The target was a carrier domain-containing protein from Actinomycetes, or possibly one domain of it. The site was a largely helical surface of acidic and hydrophobic side chains, and the binder was a nanobody.

Target sequence: MNASPENAPSADERVLAVLRRTTLEIVPEVAPNSFTPERTLSDLGCNSIDRAEIVTLTMEELDIAVPVHEFHQGMDIGTLAALMRKQL

Starting nanobody: QVQLQESGGGLVQAGGSLRLSCTTSGFTISLFPLSWFRQAPGEEREFVGAIRRKDGSTDYADSVEGRFTISRDNAKNTFYLQMNSLKTEDTAVYYCARVRVLVSDLSSEENVNVWGQGTQVTVSS

Structure prediction before any mutation:
Amino acid sequence: MNASPENAPSADERVLAVLRRTTLEIVPEVAPNSFTPERTLSDLGCNSIDRAEIVTLTMEELDIAVPVHEFHQGMDIGTLAALMRKQL
Amino acid sequence: QVQLQESGGGLVQAGGSLRLSCTTSGFTISLFPLSWFRQAPGEEREFVGAIRRKDGSTDYADSVEGRFTISRDNAKNTFYLQMNSLKTEDTAVYYCARVRVLVSDLSSEENVNVWGQGTQVTVSS
Repeated sequence: MNASPENAPSADERVLAVLRRTTLEIVPEVAPNSFTPERTLSDLGCNSIDRAEIVTLTMEELDIAVPVHEFHQGMDIGTLAALMRKQL
Repeated sequence: QVQLQESGGGLVQAGGSLRLSCTTSGFTISLFPLSWFRQAPGEEREFVGAIRRKDGSTDYADSVEGRFTISRDNAKNTFYLQMNSLKTEDTAVYYCARVRVLVSDLSSEENVNVWGQGTQVTVSS
């Protein structure tokens, strides 16, 4: 058991943080406060190329691999994060 | 805010050397492919060279291969173009560029998504 488990970010928090940062690096026009689990990346102004790059870079940083066919265009941020979280 | 800013341009004698810097902000430099392009007066912008994300492998246009070297310093968010054995035909405005992550062709302008402002290099005879 970790000595300070509640000081470490949860897997959910880590996934969302990496996803958010990657989104802002690829599409800097996204307002940081609009990044919420209920929105889609498309809602935030990310086109199909942006979304593919965001997912790819996020998975690379997290050292996970989710099959490409599991990511759908209408999937909200919360669902994207949940799919990635399953692989941690 | 994503930004790229070139520096280090200037006047240099043919046969000389010059080092250009591209200082970046707003993104993690090693996660993106980066390229140098140049444009001489009255000509189209042309590819000079590129550095791939992650492994840092490089490619160069035939006209500069063996004379120019690209490198990057991830800790400083900066990448470089070292230009040796300069010729008058190297005179141009040099641009650094951030390239789309999911492309294989780093030499095409259409795959650039962020441009720097450019820096003038003038090689006198």

In the starting model, the nanobody's CDR1 loop lay against target Glu25 and Ile26, CDR2 paired with Glu60, and CDR3 covered the helix from Ile49 to Leu57. Numbering is sequential along each chain and follows no antibody scheme. All structures and outcomes came from computation, and none was measured experimentally. Each variant was compared with its parent sequence, the best design up to that point.

## Variant 1: R98K

Arg98 in CDR3 hydrogen-bonded to the backbone of target Glu25. With lysine there, predicted binding was essentially unchanged, and the parent sequence stayed. Lys98 made the same bond, which probably explains the tolerance.

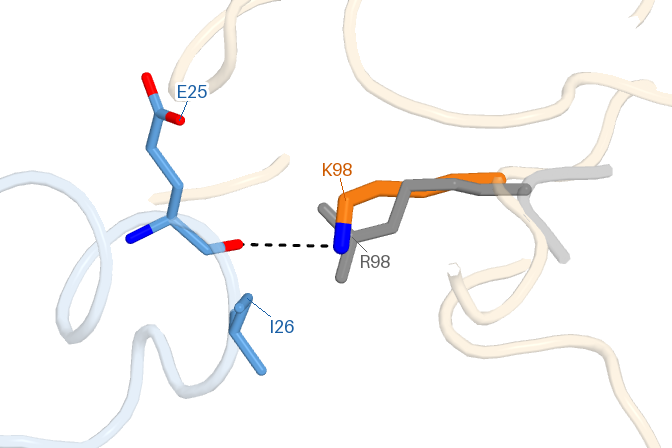
R98K beside target Glu25 and Ile26, with the old side chain gray, the new one orange and target residues blue. Each close-up shows one of several predicted models, with close polar atoms joined by dashes; a bond that most other predictions lack is treated as absent in the text.

## Variant 2: F32N, R100Y, V101R, L102Q

Phe32 in CDR1 rested on target Ile26. In CDR3, Arg100 formed salt bridges with target Asp50 and Glu53, while Val101 and Leu102 lay along the helix, their backbones hydrogen-bonded to Glu53. The variant scored far below the parent sequence and was dropped. It could not be placed reliably on the target, so lost charge pairing and hydrophobic contact are only plausible causes.

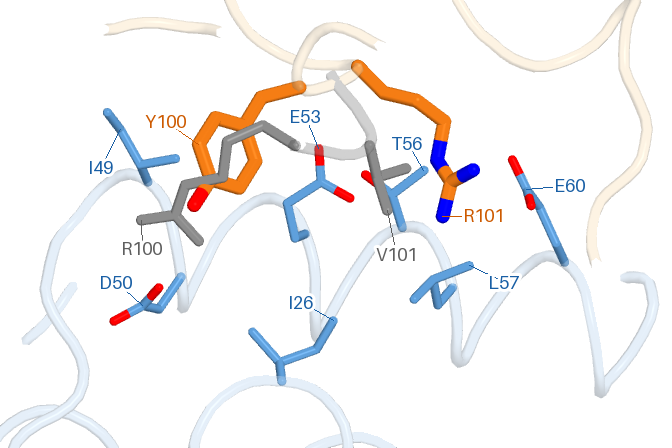
R100Y and V101R with target Asp50, Glu53 and Leu57.

## Variant 3: R53S, V101D, L102H

Arg53 in CDR2 paired with target Glu60, and binder Val101 and Leu102 together covered target Ala52, Glu53, Thr56 and Leu57. Predicted binding was much weaker, so the parent sequence remained. The binding geometry was uncertain, but an aspartate near target Glu53 might have been repelled.

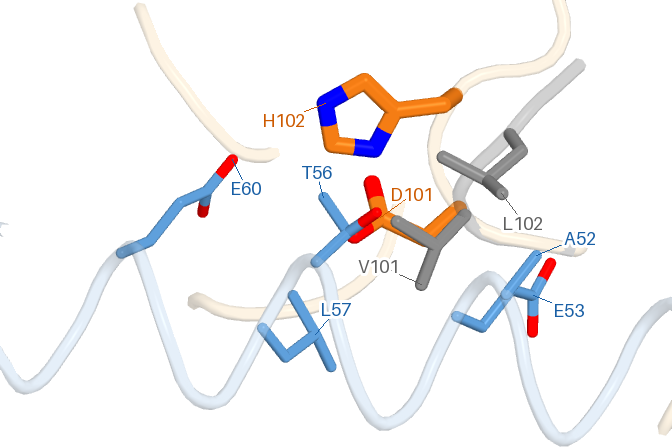
L102H and V101D, overlaid on the parent's pose, near target Glu53, Thr56 and Leu57.

## Variant 4: G26L, R53L, R100N

Gly26 in CDR1 only grazed target Glu25, whereas binder Arg53 and Arg100 bridged to target Glu60, Asp50 and Glu53. This variant was expected to be a far weaker binder and was discarded. No dependable complex emerged, though removing two positive charges facing an acidic surface was a likely cost.

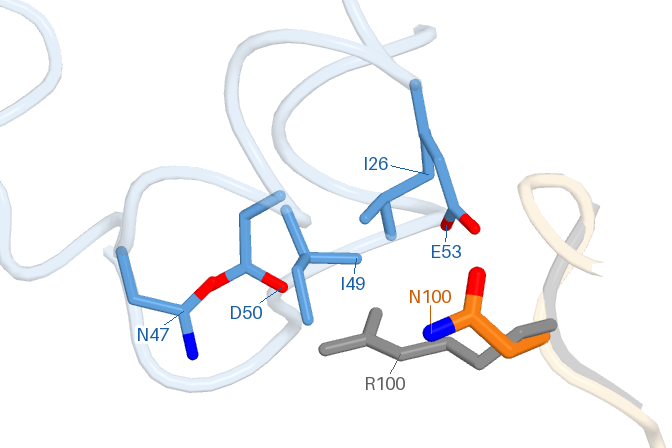
R100N, overlaid on the parent's pose, near target Ile49, Asp50 and Glu53.

## Variant 5: N113R

Asn113 in CDR3 had no lasting contact with the target. The variant scored above the parent sequence and replaced it. Arg113 formed a salt bridge with target Glu29, and binder Arg98 gained a hydrogen bond to the backbone of target Ile26. The longer, positive side chain apparently reached an acidic loop residue that asparagine had left unused.

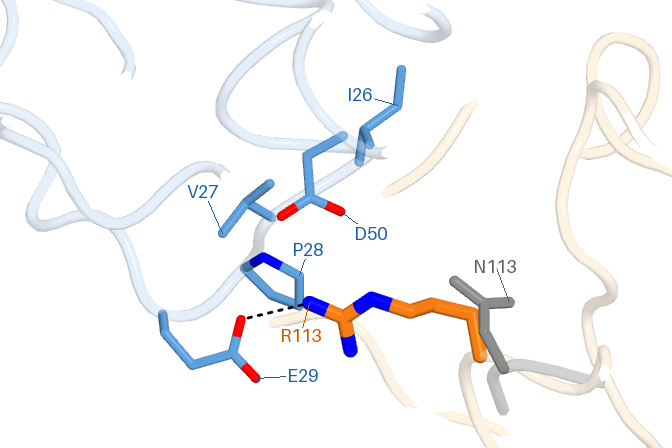
N113R with target Ile26, Val27, Glu29 and Asp50.

## Variant 6: S108D

Ser108 in CDR3 made no consistent target contact. Predicted binding stayed about level, and the mutation was not kept. Aspartate found no partner either, which fits the lack of effect.

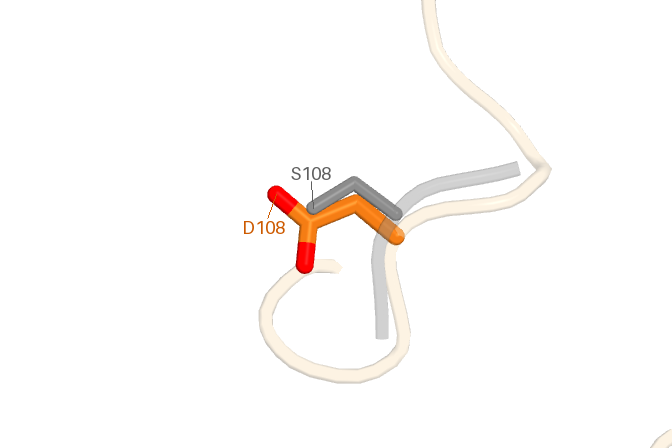
S108D, with no target residue near enough to draw.

## Variant 7: L31R, V99R, S107Y, E109D

Leu31 in CDR1 brushed target Leu57, and the three CDR3 residues had no steady partners. Predicted binding was stronger, and all four mutations were carried forward.

Arg31 formed salt bridges with target Glu25 and Glu61, hydrogen-bonded to Thr22 and the Leu57 backbone, and lay against Leu57. It also came near the like charge of target Arg21, and binder Leu102 lost contact with target Thr56. The other new residues still did not engage the target, making Arg31 the likeliest contributor, although it was not tested alone.

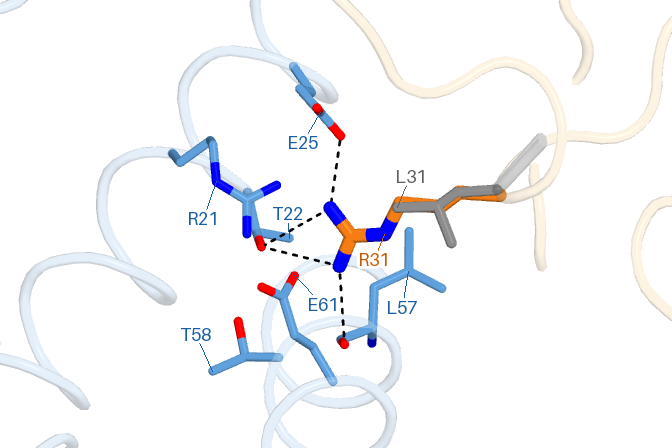
L31R among target Arg21, Thr22, Glu25, Leu57 and Glu61.

## Variant 8: R31P, R53G, L102Y

Binder Arg31 and Arg53 paired with target Glu25, Glu61 and Glu60, and binder Leu102 sat against target Ala52 and Glu53. Scoring far below the parent sequence, the variant was set aside. Its position on the target was unresolved. Neither proline nor glycine can form a salt bridge, and both may have altered loop shape.

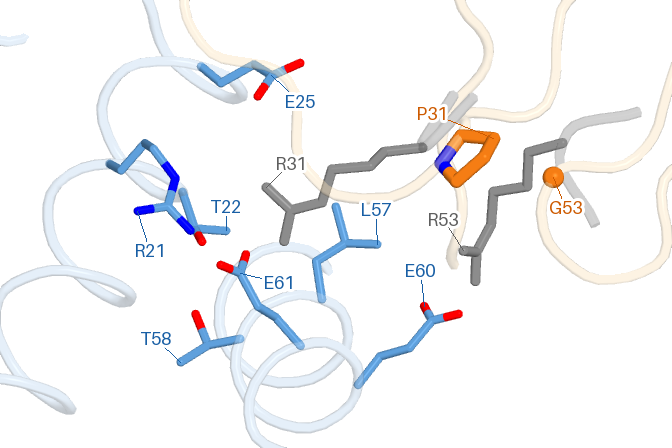
R31P and R53G with target Glu25, Glu60 and Glu61.

## Variant 9: F32T

Binder Phe32 by now touched target Glu25, Ile26 and Leu57. This single mutation made predicted binding much weaker and was rejected. Thr32 held no stable contact, and binder Thr28 lost its backbone hydrogen bond to target Glu25. A new bond from binder Arg113 to the target Ile26 backbone did not compensate. The large ring probably filled a hydrophobic space that threonine could not span.

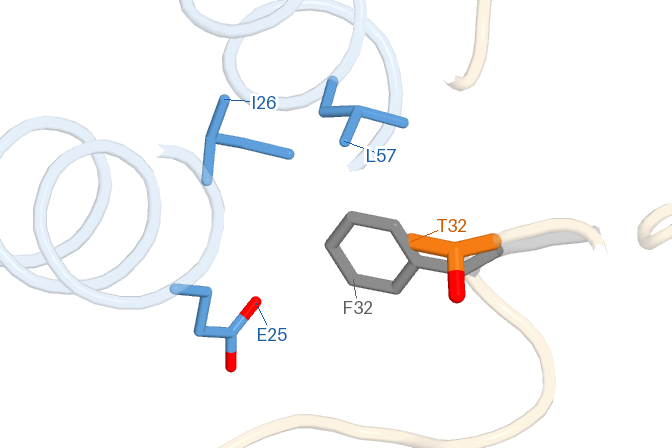
F32T facing target Glu25, Ile26 and Leu57.

## Variant 10: L106V

Leu106 in CDR3 had no regular partner on the target. The variant scored on a par with the parent sequence, which was retained. Valine also stayed out of contact, so the shortening presumably mattered little.

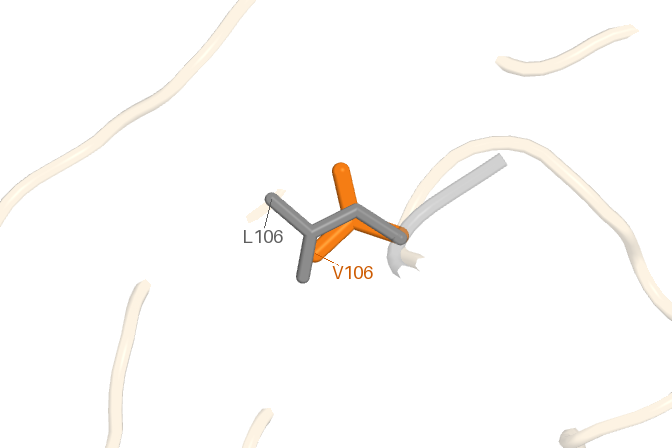
L106V, with no target residue close enough to show.

## Variant 11: F27Y, R53W, V103Y

Phe27 in CDR1 leaned on target Glu25, binder Arg53 paired with target Glu60, and Val103 in CDR3 skimmed target Ile49. The result was expected to be a much weaker binder and was not kept. Both tyrosines preserved the old contacts, but Trp53 only grazed target Leu57 and Glu60, and binder Arg31 no longer packed against Leu57. The missing salt bridge was the most evident suspect.

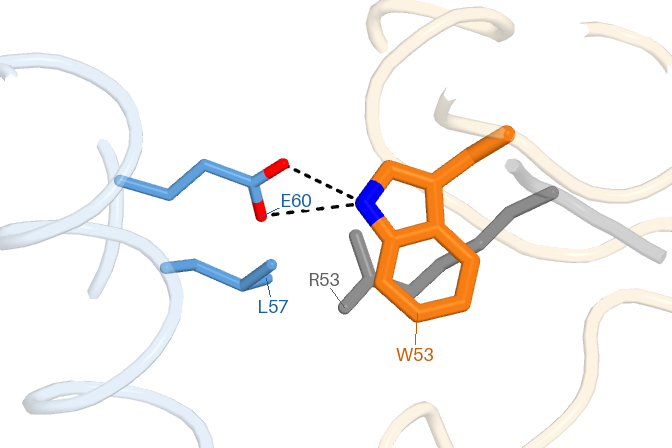
R53W near target Leu57 and Glu60.

## Variant 12: F32I, R98K, L102I

Binder Phe32 touched target Glu25, Ile26 and Leu57, binder Arg98 bonded to the backbones of the first two, and binder Leu102 met target Ala52 and Glu53. The variant scored far below the parent sequence and was dropped. Ile102 kept leucine's contacts, but Ile32 scarcely reached the target and Lys98 lost the bond to Ile26. Together with F32T, this suggested that position 32 needed the ring's size or shape, beyond hydrophobicity.

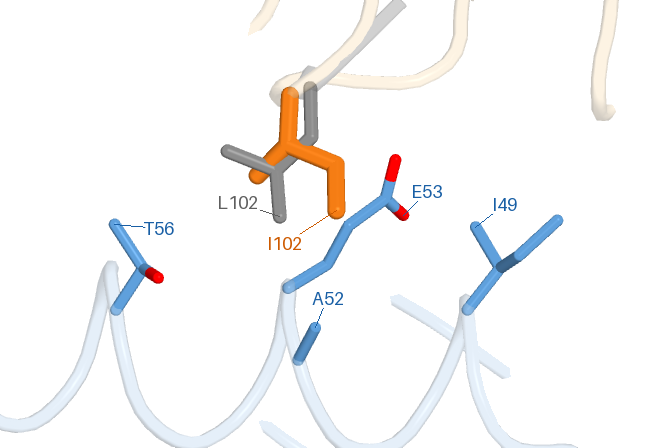
L102I beside target Ile49, Ala52, Glu53 and Thr56.

## Variant 13: R31L, R98I, L102H

Binder Arg31 bridged target Glu25 and Glu61, while in CDR3 Arg98 bonded to the target backbone and Leu102 lay on the helix. Predicted binding was far weaker, leaving the parent sequence in place. There was no trustworthy model of the complex, but leucine and isoleucine side chains cannot supply the arginines' polar bonds.

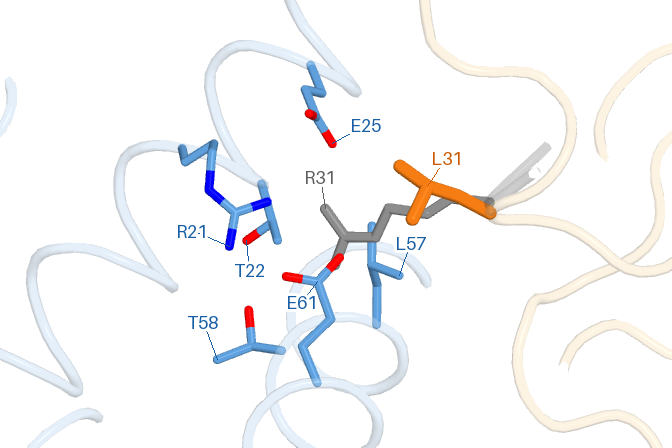
R31L with target Thr22, Glu25, Leu57 and Glu61.

## Variant 14: I29F, L34F, S108D

Ile29 and Leu34 in CDR1, like Ser108 in CDR3, lacked steady target contacts. The variant was expected to be a stronger binder and became the parent sequence, with all three mutations.

The new residues did not engage the target either. Elsewhere, binder Val103 and Asn111 settled against target Ile49 and binder Arg113 against target Val27, while binder Phe32 lost contact with target Glu25. The loops may have shifted, but the contacts do not reveal which mutation mattered. S108D alone had been neutral in an earlier parent.

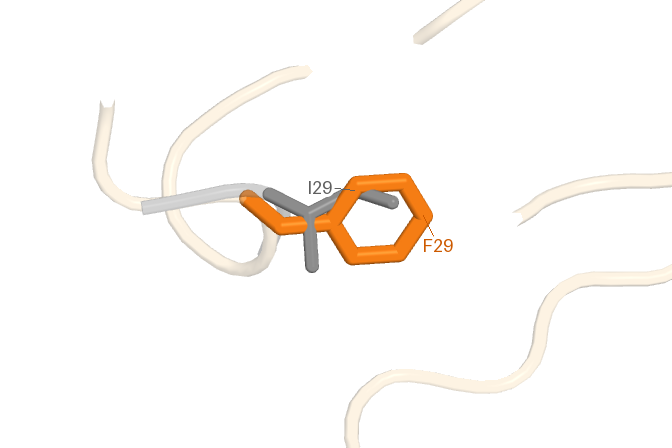
I29F, with no target residue within drawing range.

## Variant 15: R31K, R53K, R100K, V101T

All three binder arginines formed salt bridges, together reaching target Glu25, Asp50, Glu53, Glu60 and Glu61, and binder Val101 touched target Glu53 and Leu57. The variant scored far below the parent sequence and was discarded, with no reliable binding geometry. Charge was preserved, so arginine's reach and multiple hydrogen bonds, valine's nonpolar surface, or both may have mattered.

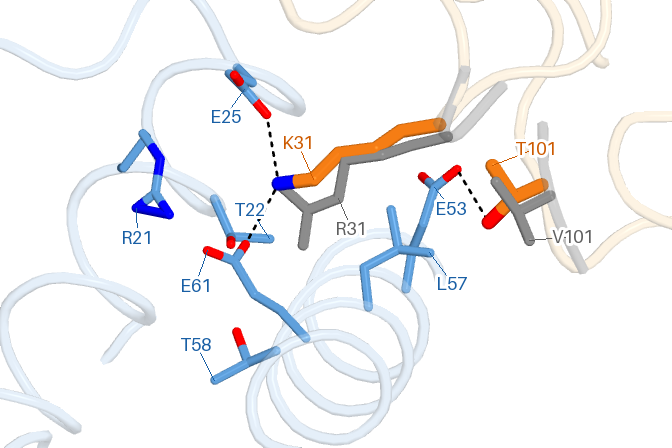
R31K and V101T with target Glu25, Glu53, Leu57 and Glu61.

## Variant 16: R31D, L102I, R113N, V114W

Binder Arg31 paired with target Glu25 and Glu61, and binder Arg113 with target Glu29 and Asp50. Also in CDR3, Leu102 met target Ala52 and Glu53, and Val114 brushed target Pro28. Predicted binding was much weaker, and the parent sequence stood.

Asp31 put a negative charge near target Glu25, Asn113 lost both salt bridges, and Ile102 lost the backbone bond to target Glu53. Several other contacts disappeared too. New packing by Trp114 on target Pro28 and Ile102 on target Ile49 apparently could not offset these losses.

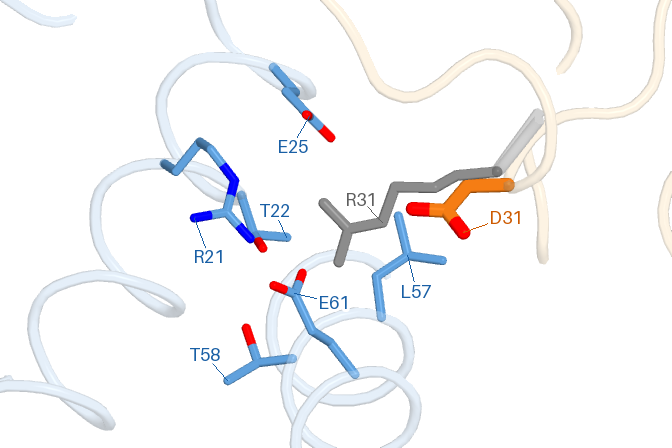
R31D near target Arg21, Glu25, Leu57 and Glu61.

## The final design and what the target favored

Variant 14 was the best design and scored far above the starting nanobody. It carried I29F, L31R, L34F, V99R, S107Y, S108D, E109D and N113R.

Final sequence: QVQLQESGGGLVQAGGSLRLSCTTSGFTFSRFPFSWFRQAPGEEREFVGAIRRKDGSTDYADSVEGRFTISRDNAKNTFYLQMNSLKTEDTAVYYCARRRVLVSDLYDDENVRVWGQGTQVTVSS

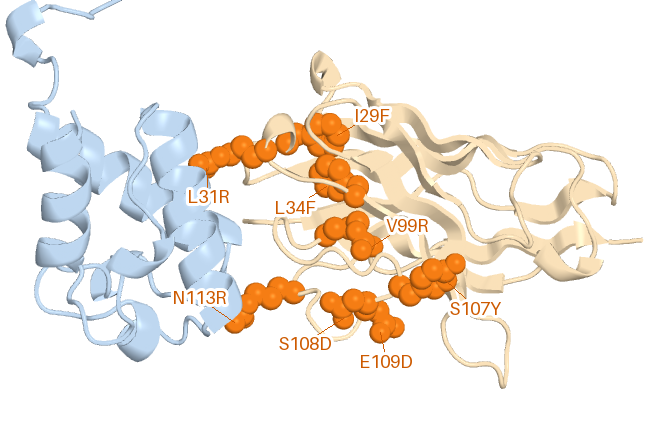
The final complex, with the target pale blue, the binder pale orange and side chains that differ from the start as orange spheres.

The predictions favored long, positive side chains aimed at the target's acids: binder Arg31 at Glu25 and Glu61, Arg53 and Lys54 at Glu60, Arg100 at Asp50 and Glu53, and Arg113 at Glu29 and Asp50. Of these, only Arg113 was tested alone. Binder Thr28 and Arg98 added hydrogen bonds around target Glu25, and lysine was tolerated at 98 in the starting design.

Between these charges, the models favored close nonpolar packing, with the binder's Phe32 ring on target Ile26 and Leu57, and binder Val101, Leu102 and Val103 along the helix. They disfavored shrinking Phe32, and combinations that replaced interface arginines or put acidic residues at 31 or 101. Single mutations at the noncontacting positions 106 and 108 made little predicted difference, although a group of mutations outside the contact surface did help.